# Nanobody substitutions against a bacterial HTH hxlR-type domain-containing protein

The target was a bacterial HTH hxlR-type domain-containing protein.

Target sequence: MSTPTRKASATEALSLPEPCPLVEFVTLVSGKWAIPLLYRLIINDGPIRFRELQRAARPITQKELTKQLRLLETRGLVHRTVYPEMPPHVEYEATPVARQLLGSLESIAAWMRTHGRSLHSEKPAAPRRTTGHPPPEKSKA

Starting nanobody, numbered sequentially: QLQLVESGGGLVQAGGSMRLSCAASRNVRYSAMGWHRQAPGKQRELVAKIRKESTDYADSVKGRFTISRDNTKNTVYLQMNSLKVEDTAVYYCAALNLVLDEEYWGQGTQVTVSS

Predicted structure:
């Protein structure tokens, strides 16, 4: 009878496939919606209801948001809590392990802001979304 | 939707002081917050910005203006001391979330410094 805590020999460990941790991370957060949704949950103070999250993440559809939250929950990045009231309501929040990504996500965003224009050969980076007054300062033609 | 509302502007004599406030409708703790100003006929310029504990100022206001925030009130302040006529402008509060690439602007508040 062997225990799972015993370390395999060095030869056996070297023969096992080991996935790149960064490739695993990319798979974990792939797609248009995963990182924006996860970041919103990380920075929110406490849990958030489905409709409030949907409103913040427009134009995401209800179907897509449901799919994304399920994926994030299955991956251990989001926790779903059901409150048994009438009618019942559901809240979502980032898990403690997901919250540890905050600094990493912000660092990657900063790096992309510095270098992203030079890395995209097909078209310029999308314009920043702007809300409120004043209107964005126009580029001179 | 995040909304920003400025208050505290008005008329002040040169050498005087004034404090602007920017109330946010939601938590802005993780956003970079800033004050910009636009004088008549001029381009809008950054005056001061704050993110977490880090602040930065335009050279023209260093030592005279102080940006601060109160996260419990979702409010950012600009304390303006030793005001000059050249500080006359409409002052705008702005929030920028760098990860989501979203920026939000208030309606602006007029500051007029008379000689």
């Amino acid at each position: 009878m062997s225990t799972p805590t015993r370390k395999a020999s060095a030869t056996e460990a070297l023969s096992l496939p080991e996935p790149c941790p960064l490739v695993e991370f990319v798979t974990l957060v792939s797609g248009k919606w995963a990182i924006p949704l996860l970041y919103r949950l990380i920075i929110n103070d406490g849990p958030i209801r489905f409709r409030e999250l949907q409103r913040a993440a427009r134009p995401i559809t209800q179907k897509e948001l449901t799919k994304q939250l399920r994926l994030l929950e299955t991956r251990g990045l989001v926790h779903r809590t059901v409150y048994p009231e009438m009618p019942p309501h559901v809240e979502y929040e980032a898990t403690p392990v997901a919250r540890q990504l905050l600094g990493s996500l912000e660092s990657i965003a900063a790096w992309m802001r510095t270098h992203g224009r030079s890395l995209h050969s097909e078209k310029p980076a999308a314009p920043r979304r702007t809300t409120g007054h004043p209107p964005p300062e126009k580029s001179k033609a | 939707q995040l909304q920003l509302v400025e208050s505290g502007g008005g008329l002040v004599q040169a050498g005087g002081s004034m404090r602007l406030s920017c109330a946010a409708s939601r938590n802005v703790r993780y956003s970079a917050m800033g004050w910009h100003r636009q004088a008549p006929g001029k381009q809008r310029e950054l005056v001061a910005k704050i993110r977490k504990e880090s602040t930065d100022y335009a050279d023209s206001v260093k030592g005279r203006f102080t940006i601060s925030r109160d996260n419990t009130k979702n409010t950012v302040y600009l304390q303006m001391n030793s005001l000059k006529v050249e500080d006359t402008a409409v002052y705008y509060c702005a929030a920028l979330n760098l990860v989501l690439d979203e920026e939000y602007w208030g309606q602006g508040t007029q500051v007029t410094v008379s000689s």

All structures and outcomes below were computed predictions, with no experimental confirmation.

## 1. S31Y and N97T

Binder S31, in CDR1, had no consistent target contact, and N97, in CDR3, only grazed target Y39, I43 and R113. With S31Y and N97T, the variant ranked better and became the working design. Y31 lay against target I43, and T97 against Y39 and I43, although binder K52 lost its salt bridge to target E106. Fuller coverage of this hydrophobic patch probably helped, but neither substitution was tested alone.

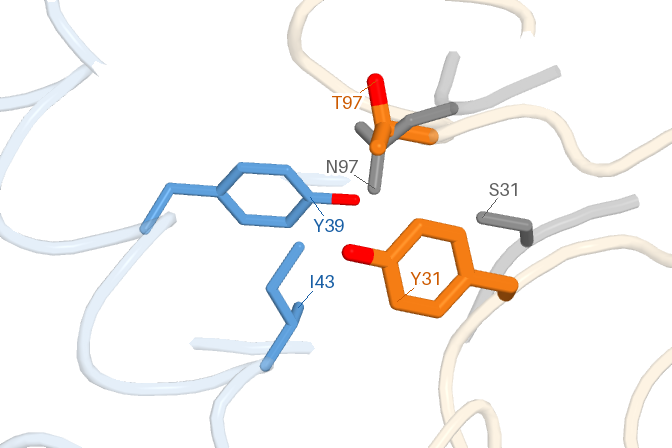
S31Y and N97T beside target Y39 and I43, with old side chains gray, new ones orange and target residues blue. The close-ups each come from a single predicted structure, whose polar contacts are dashed; a bond that most other predictions lack is treated as absent in the text.

## 2. A32V and M33V

A32V and M33V changed two CDR1 residues that made no regular contact with the target. The predicted effect was positive, and both were carried forward. Neither valine engaged the target, and binder N27 and R29 lost their polar bonds to target D45, so the contacts did not explain the gain.

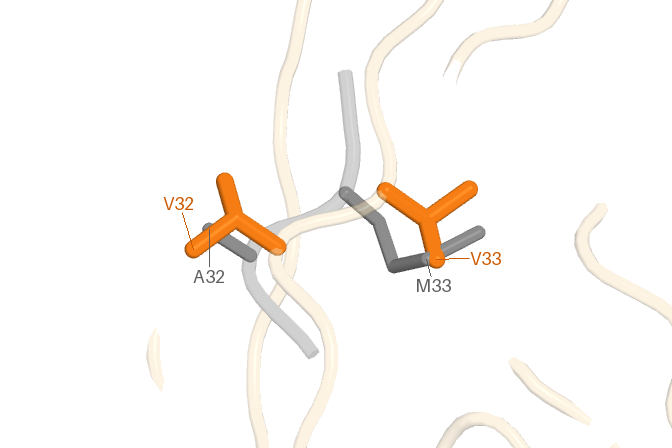
A32V and M33V, with no target residue near enough to draw.

## 3. E102D

E102D shortened a CDR3 glutamate that formed salt bridges with target R40 and R129 and also rested against R129. The modelled interaction got stronger, and D102 entered the working design. Aspartate kept both salt bridges while giving up the packing. Its shorter, less flexible side chain may have held the charge between the arginines more economically.

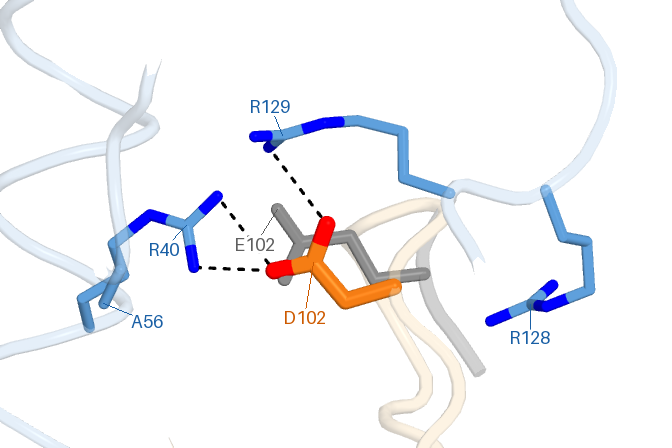
E102D with target R40, A56, R128 and R129.

## 4. D102T

D102T put a neutral threonine in place of the aspartate bridging target R40 and R129. This was predicted to be deleterious, so D102 stayed. T102 offered only a hydrogen bond to target R129, and a hydroxyl was probably a poor replacement for a negative charge between two positive side chains.

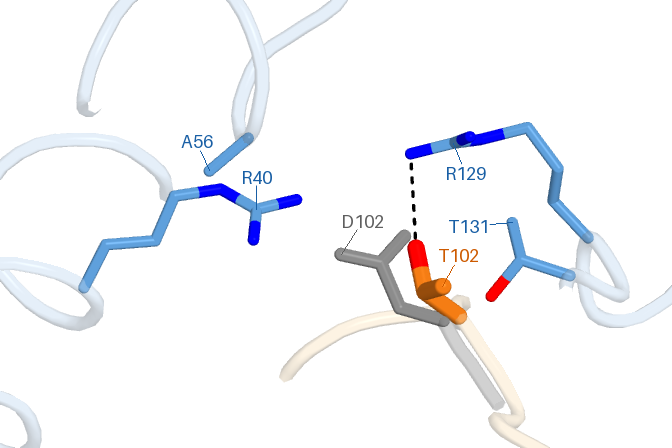
D102T with target R40, A56, R129 and T131.

## 5. D102Q

D102Q exchanged the same partner of target R40 and R129 for a longer, uncharged amide. The variant was inferior by the score and was set aside. Q102 hydrogen-bonded to target R40 and T131 and leaned on R129. As with threonine, neutral contacts apparently could not make up for the salt bridges.

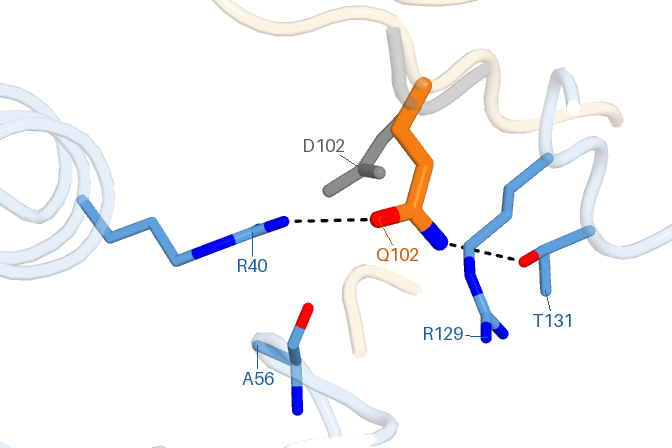
D102Q with target R40, A56, R129 and T131.

## 6. L96E and L100V

In CDR3, L96 only brushed target R128, whereas L100 nestled against target P36, Y39 and R40. Together, L96E and L100V were predicted to be neutral, and neither was adopted. E96 found no lasting partner, while V100 reached the same residues as leucine. A smaller aliphatic group seemed tolerable at position 100, though opposing effects could have cancelled.

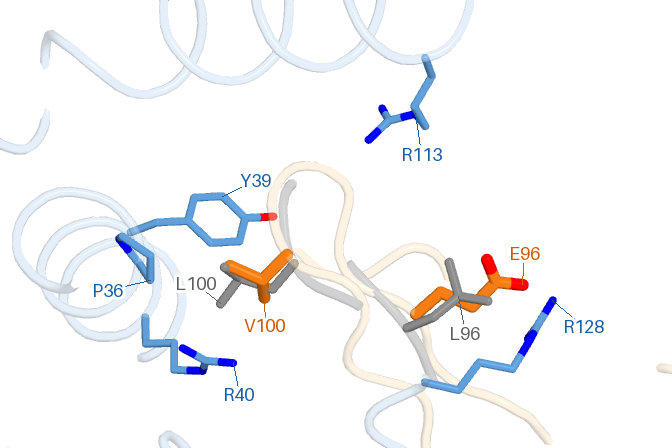
L96E and L100V with target P36, Y39, R40, R113 and R128.

## 7. L100R and D101S

L100R added charge at the contact with target P36, Y39 and R40. D101S replaced an aspartate that paired with target R113, touched R128 and bonded to R129 through the backbone. The predicted effect was strongly negative, and the pair was rejected. The nanobody could not be placed reliably, leaving its contacts unknown. Adding a positive charge and removing a negative one plausibly both disagreed with this arginine-rich surface.

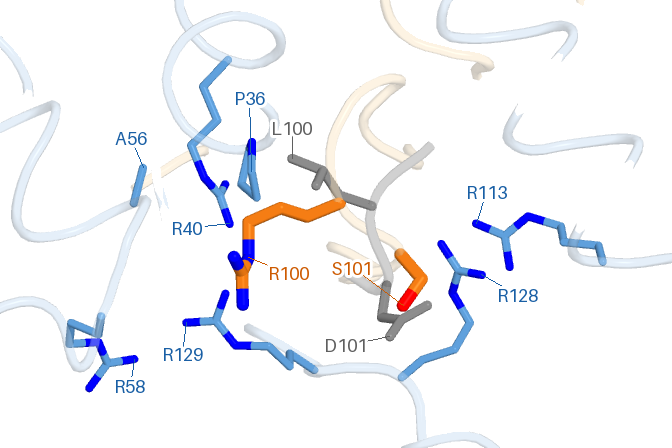
L100R and D101S superimposed on the working design's pose, near target P36, R40, R113, R128 and R129.

## 8. E103T

Binder E103, in CDR3, formed a salt bridge with target R128, lay along R128 and T130, and shared backbone hydrogen bonds with R129 and T131. With E103T the modelled interaction got weaker, so glutamate was retained. Threonine preserved the backbone pairing but lost the packing and made only a hydrogen bond to R128. Both the charge and the reach of glutamate probably mattered.

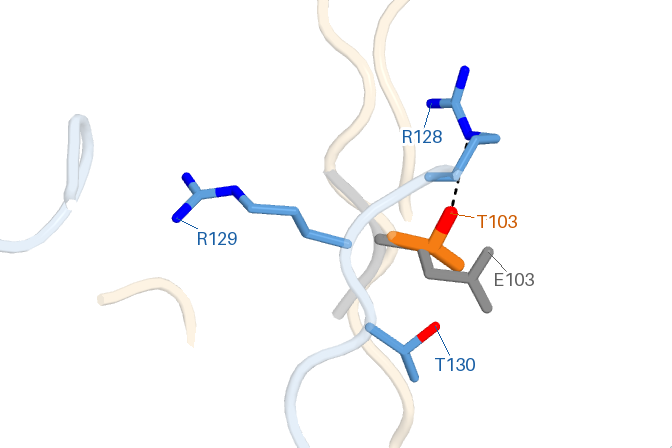
E103T with target R128, R129 and T130.

## 9. L100W and E103L

L100W enlarged the residue against target P36, Y39 and R40, while E103L removed the acid paired with target R128. This variant ranked far worse and was dropped. Its position on the target was too uncertain to assign contacts. Crowding by tryptophan, loss of the salt bridge or both could have been responsible.

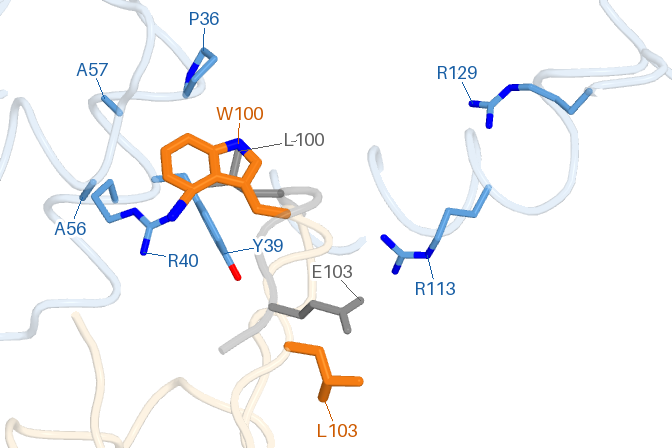
L100W and E103L with target P36, Y39, R40, R113 and R129.

## 10. Y31I and E103W

Y31I replaced the CDR1 ring on target I43, and E103W replaced the glutamate alongside target R128 and T130. The combination was predicted to be highly deleterious and was not kept. No dependable binding arrangement emerged. A bulky neutral residue at 103 could not have preserved the salt bridge, but the share due to Y31I remained unknown.

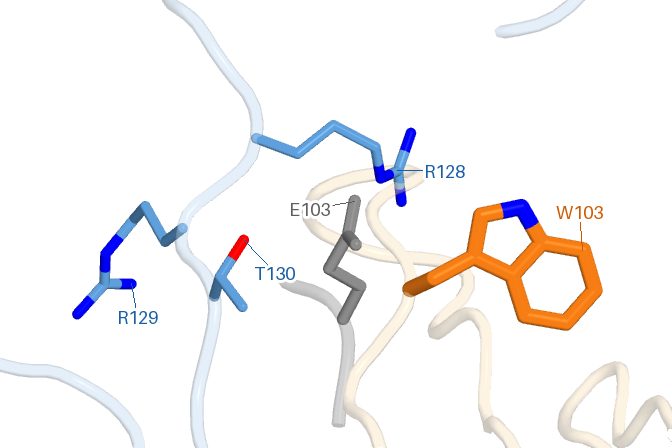
E103W superimposed on the working design's pose, near target R128, R129 and T130.

## 11. R26N and N27R

R26N and N27R moved an arginine one step along CDR1. R26 had formed a salt bridge with target E52, while N27 had only skimmed target I43, N44 and D45. The modelled interaction got much weaker, and the swap was discarded. N26 hydrogen-bonded to target N44 and the D45 backbone, and R27 formed a salt bridge with D45. These gains apparently failed to offset losing the E52 bridge and some packing, including that of binder T97 against target I43.

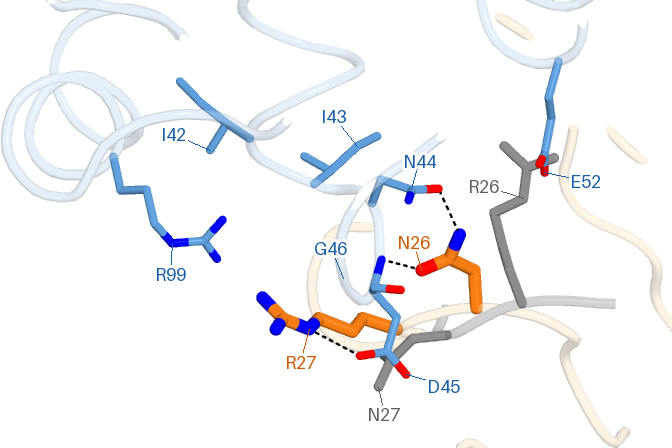
R26N and N27R with target I43, N44, D45 and E52.

## 12. Y30I

Y30I put a branched aliphatic residue where a CDR1 tyrosine had covered target I43, D45 and L102. By the score it was far inferior, and Y30 remained. I30 still met I43 and L102 but not D45. Binder R26 also lost target E52, and binder T97 lost target I43, suggesting that the ring helped position neighbouring contacts as well as making its own.

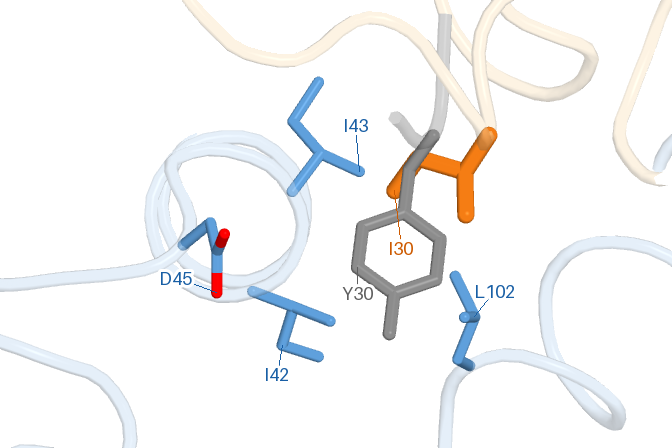
Y30I with target I42, I43, D45 and L102.

## 13. V33M and E103L

V33M restored methionine at a CDR1 position without regular target contact, and E103L replaced the acidic partner of target R128. The variant ranked far worse, leaving the working design unchanged. M33 stayed out of the interface. L103 kept its backbone bonds to target R129 and T131 but lost the salt bridge and the packing against R128 and T130. That loss was a likely cause, although V33M may have contributed.

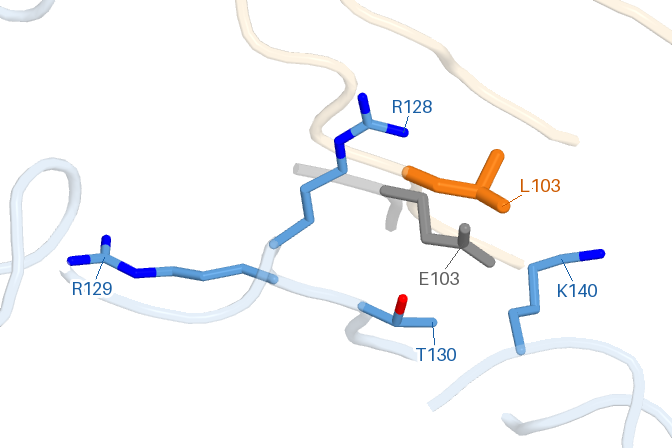
E103L with target R128, R129, T130 and K140.

## 14. D102Q and E103L

D102Q and E103L neutralized the adjacent acids that engaged target R40, R128 and R129. Their predicted effect was strongly negative, and both acids were retained. Q102 hydrogen-bonded to target R40, and L103 held only its backbone bond to R129. The decline exceeded that for D102Q alone, implying that E103 made its own contribution.

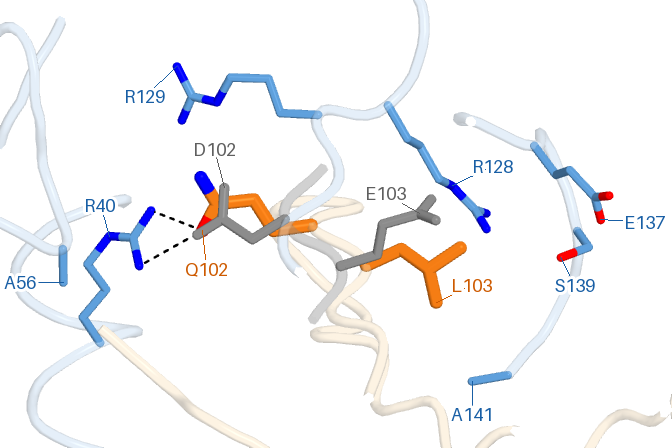
D102Q and E103L with target R40, A56, R128 and R129.

## 15. L98Y

Binder L98, in CDR3, rested against target E106, and its backbone hydrogen-bonded to target R113. L98Y ranked worse and was not carried forward. Tyrosine kept both contacts and added a backbone bond to target Y39, but binder T97 lost its packing with Y39, as did binder Y104 with target T131. The larger ring may have shifted the loop.

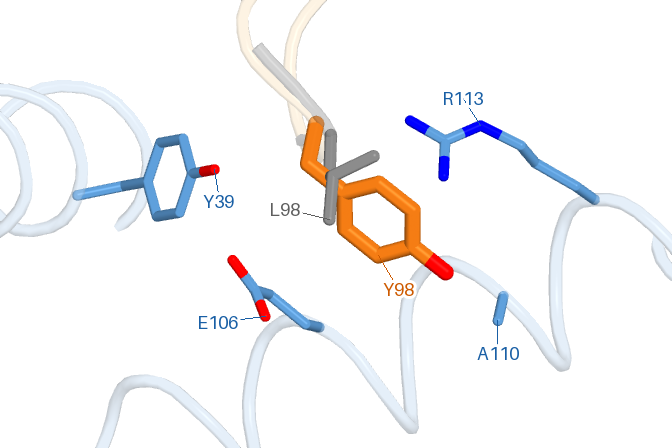
L98Y with target Y39, E106, A110 and R113.

## 16. D102L and E103D

D102L made the partner of target R40 and R129 hydrophobic, and E103D shortened the partner of target R128. The modelled interaction became much weaker, so neither was kept. L102 lay against target R129 and made a backbone bond to R128. D103 maintained the backbone pairing, but its side chain engaged target T130 and no longer R128. Losing the salt bridges at both positions probably outweighed the new contacts.

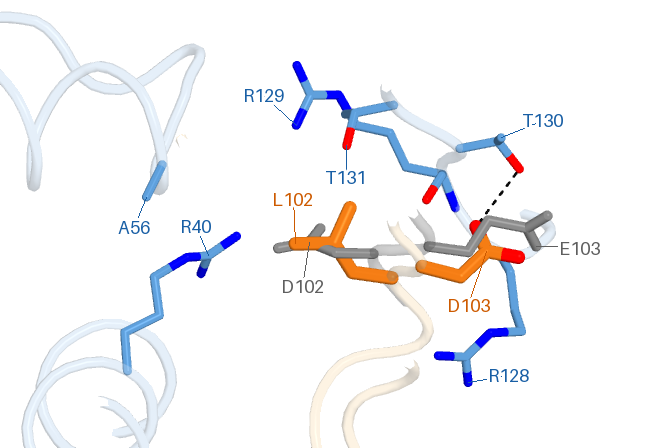
D102L and E103D with target R40, R128, R129, T130 and T131.

## 17. V99Q and E103Y

V99Q made a CDR3 residue polar where it sat against target Y39, E106 and A109. E103Y replaced the acid beside target R128 with a ring. The pair was predicted to be severely deleterious and was rejected. The modelled placement was too doubtful to interpret. The result matched other losses of E103, so the effect of V99Q could not be separated.

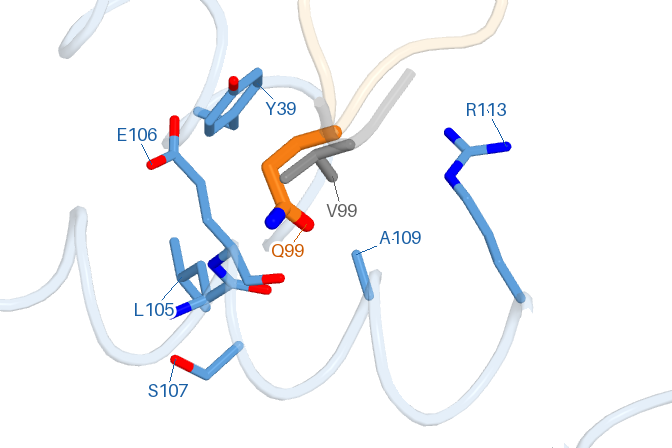
V99Q superimposed on the working design's pose, near target Y39, E106, A109 and R113.

## 18. N27R and Y30F

N27R lengthened a CDR1 residue in faint contact with target I43, N44 and D45. Y30F removed the hydroxyl from the ring covering target I43, D45 and L102. The variant was superior by the score and became the working design. R27 lay against D45 and hydrogen-bonded to its backbone, while F30 kept the tyrosine's partners. Gaining a hold on D45 while retaining binder R26 and the ring may have helped, though neither substitution was isolated.

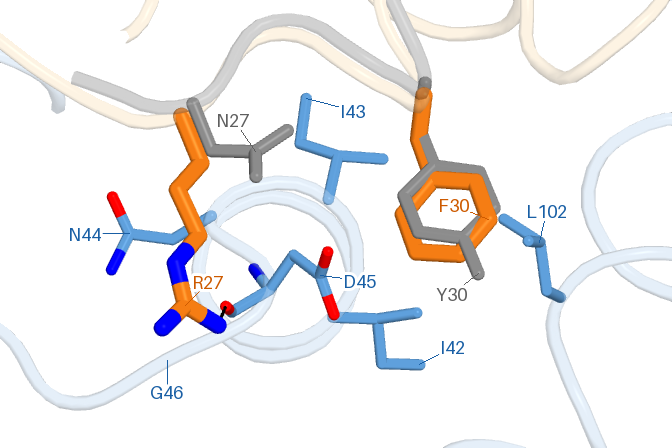
N27R and Y30F with target I43, N44, D45 and L102.

## The resulting design and what the predictions favored

Variant 18 was the best overall, ranking far better than the start with a confidently predicted interface. It carried N27R, Y30F, S31Y, A32V, M33V, N97T and E102D.

Final sequence: QLQLVESGGGLVQAGGSMRLSCAASRRVRFYVVGWHRQAPGKQRELVAKIRKESTDYADSVKGRFTISRDNTKNTVYLQMNSLKVEDTAVYYCAALTLVLDDEYWGQGTQVTVSS

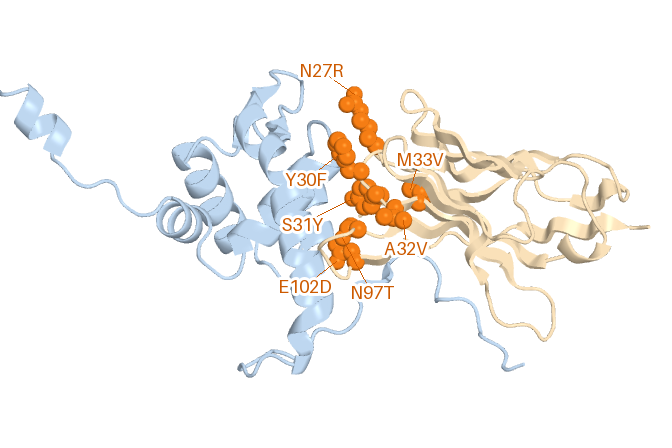
The final complex, with the target pale blue, the binder pale orange and side chains that differ from the start as orange spheres.

The predictions favored an acidic CDR3 segment facing the target's arginines: aspartate at binder 102 for target R40 and R129, and glutamate at 103 for target R128. Binder 101, 103 and 105 paired through the backbone with the target strand at R129 to T131, but that pairing did not appear to replace the salt bridges. Just upstream, binder T97, L98, V99 and L100 supplied modestly sized side chains around target Y39 and E106.

In CDR1, the favored arrangement had arginine at 26 for target E52 and an aromatic ring at 30 over target I43, D45 and L102. Binder R27, Y31, V32, V33 and T97 had support only from paired substitutions.

The clearest things to avoid were neutral residues at binder 102, replacement of E103, isoleucine at 30 and tyrosine at 98. Removing R26 or D101, placing glutamine at 99, or placing arginine or tryptophan at 100 was also disfavored, though only tested alongside other changes.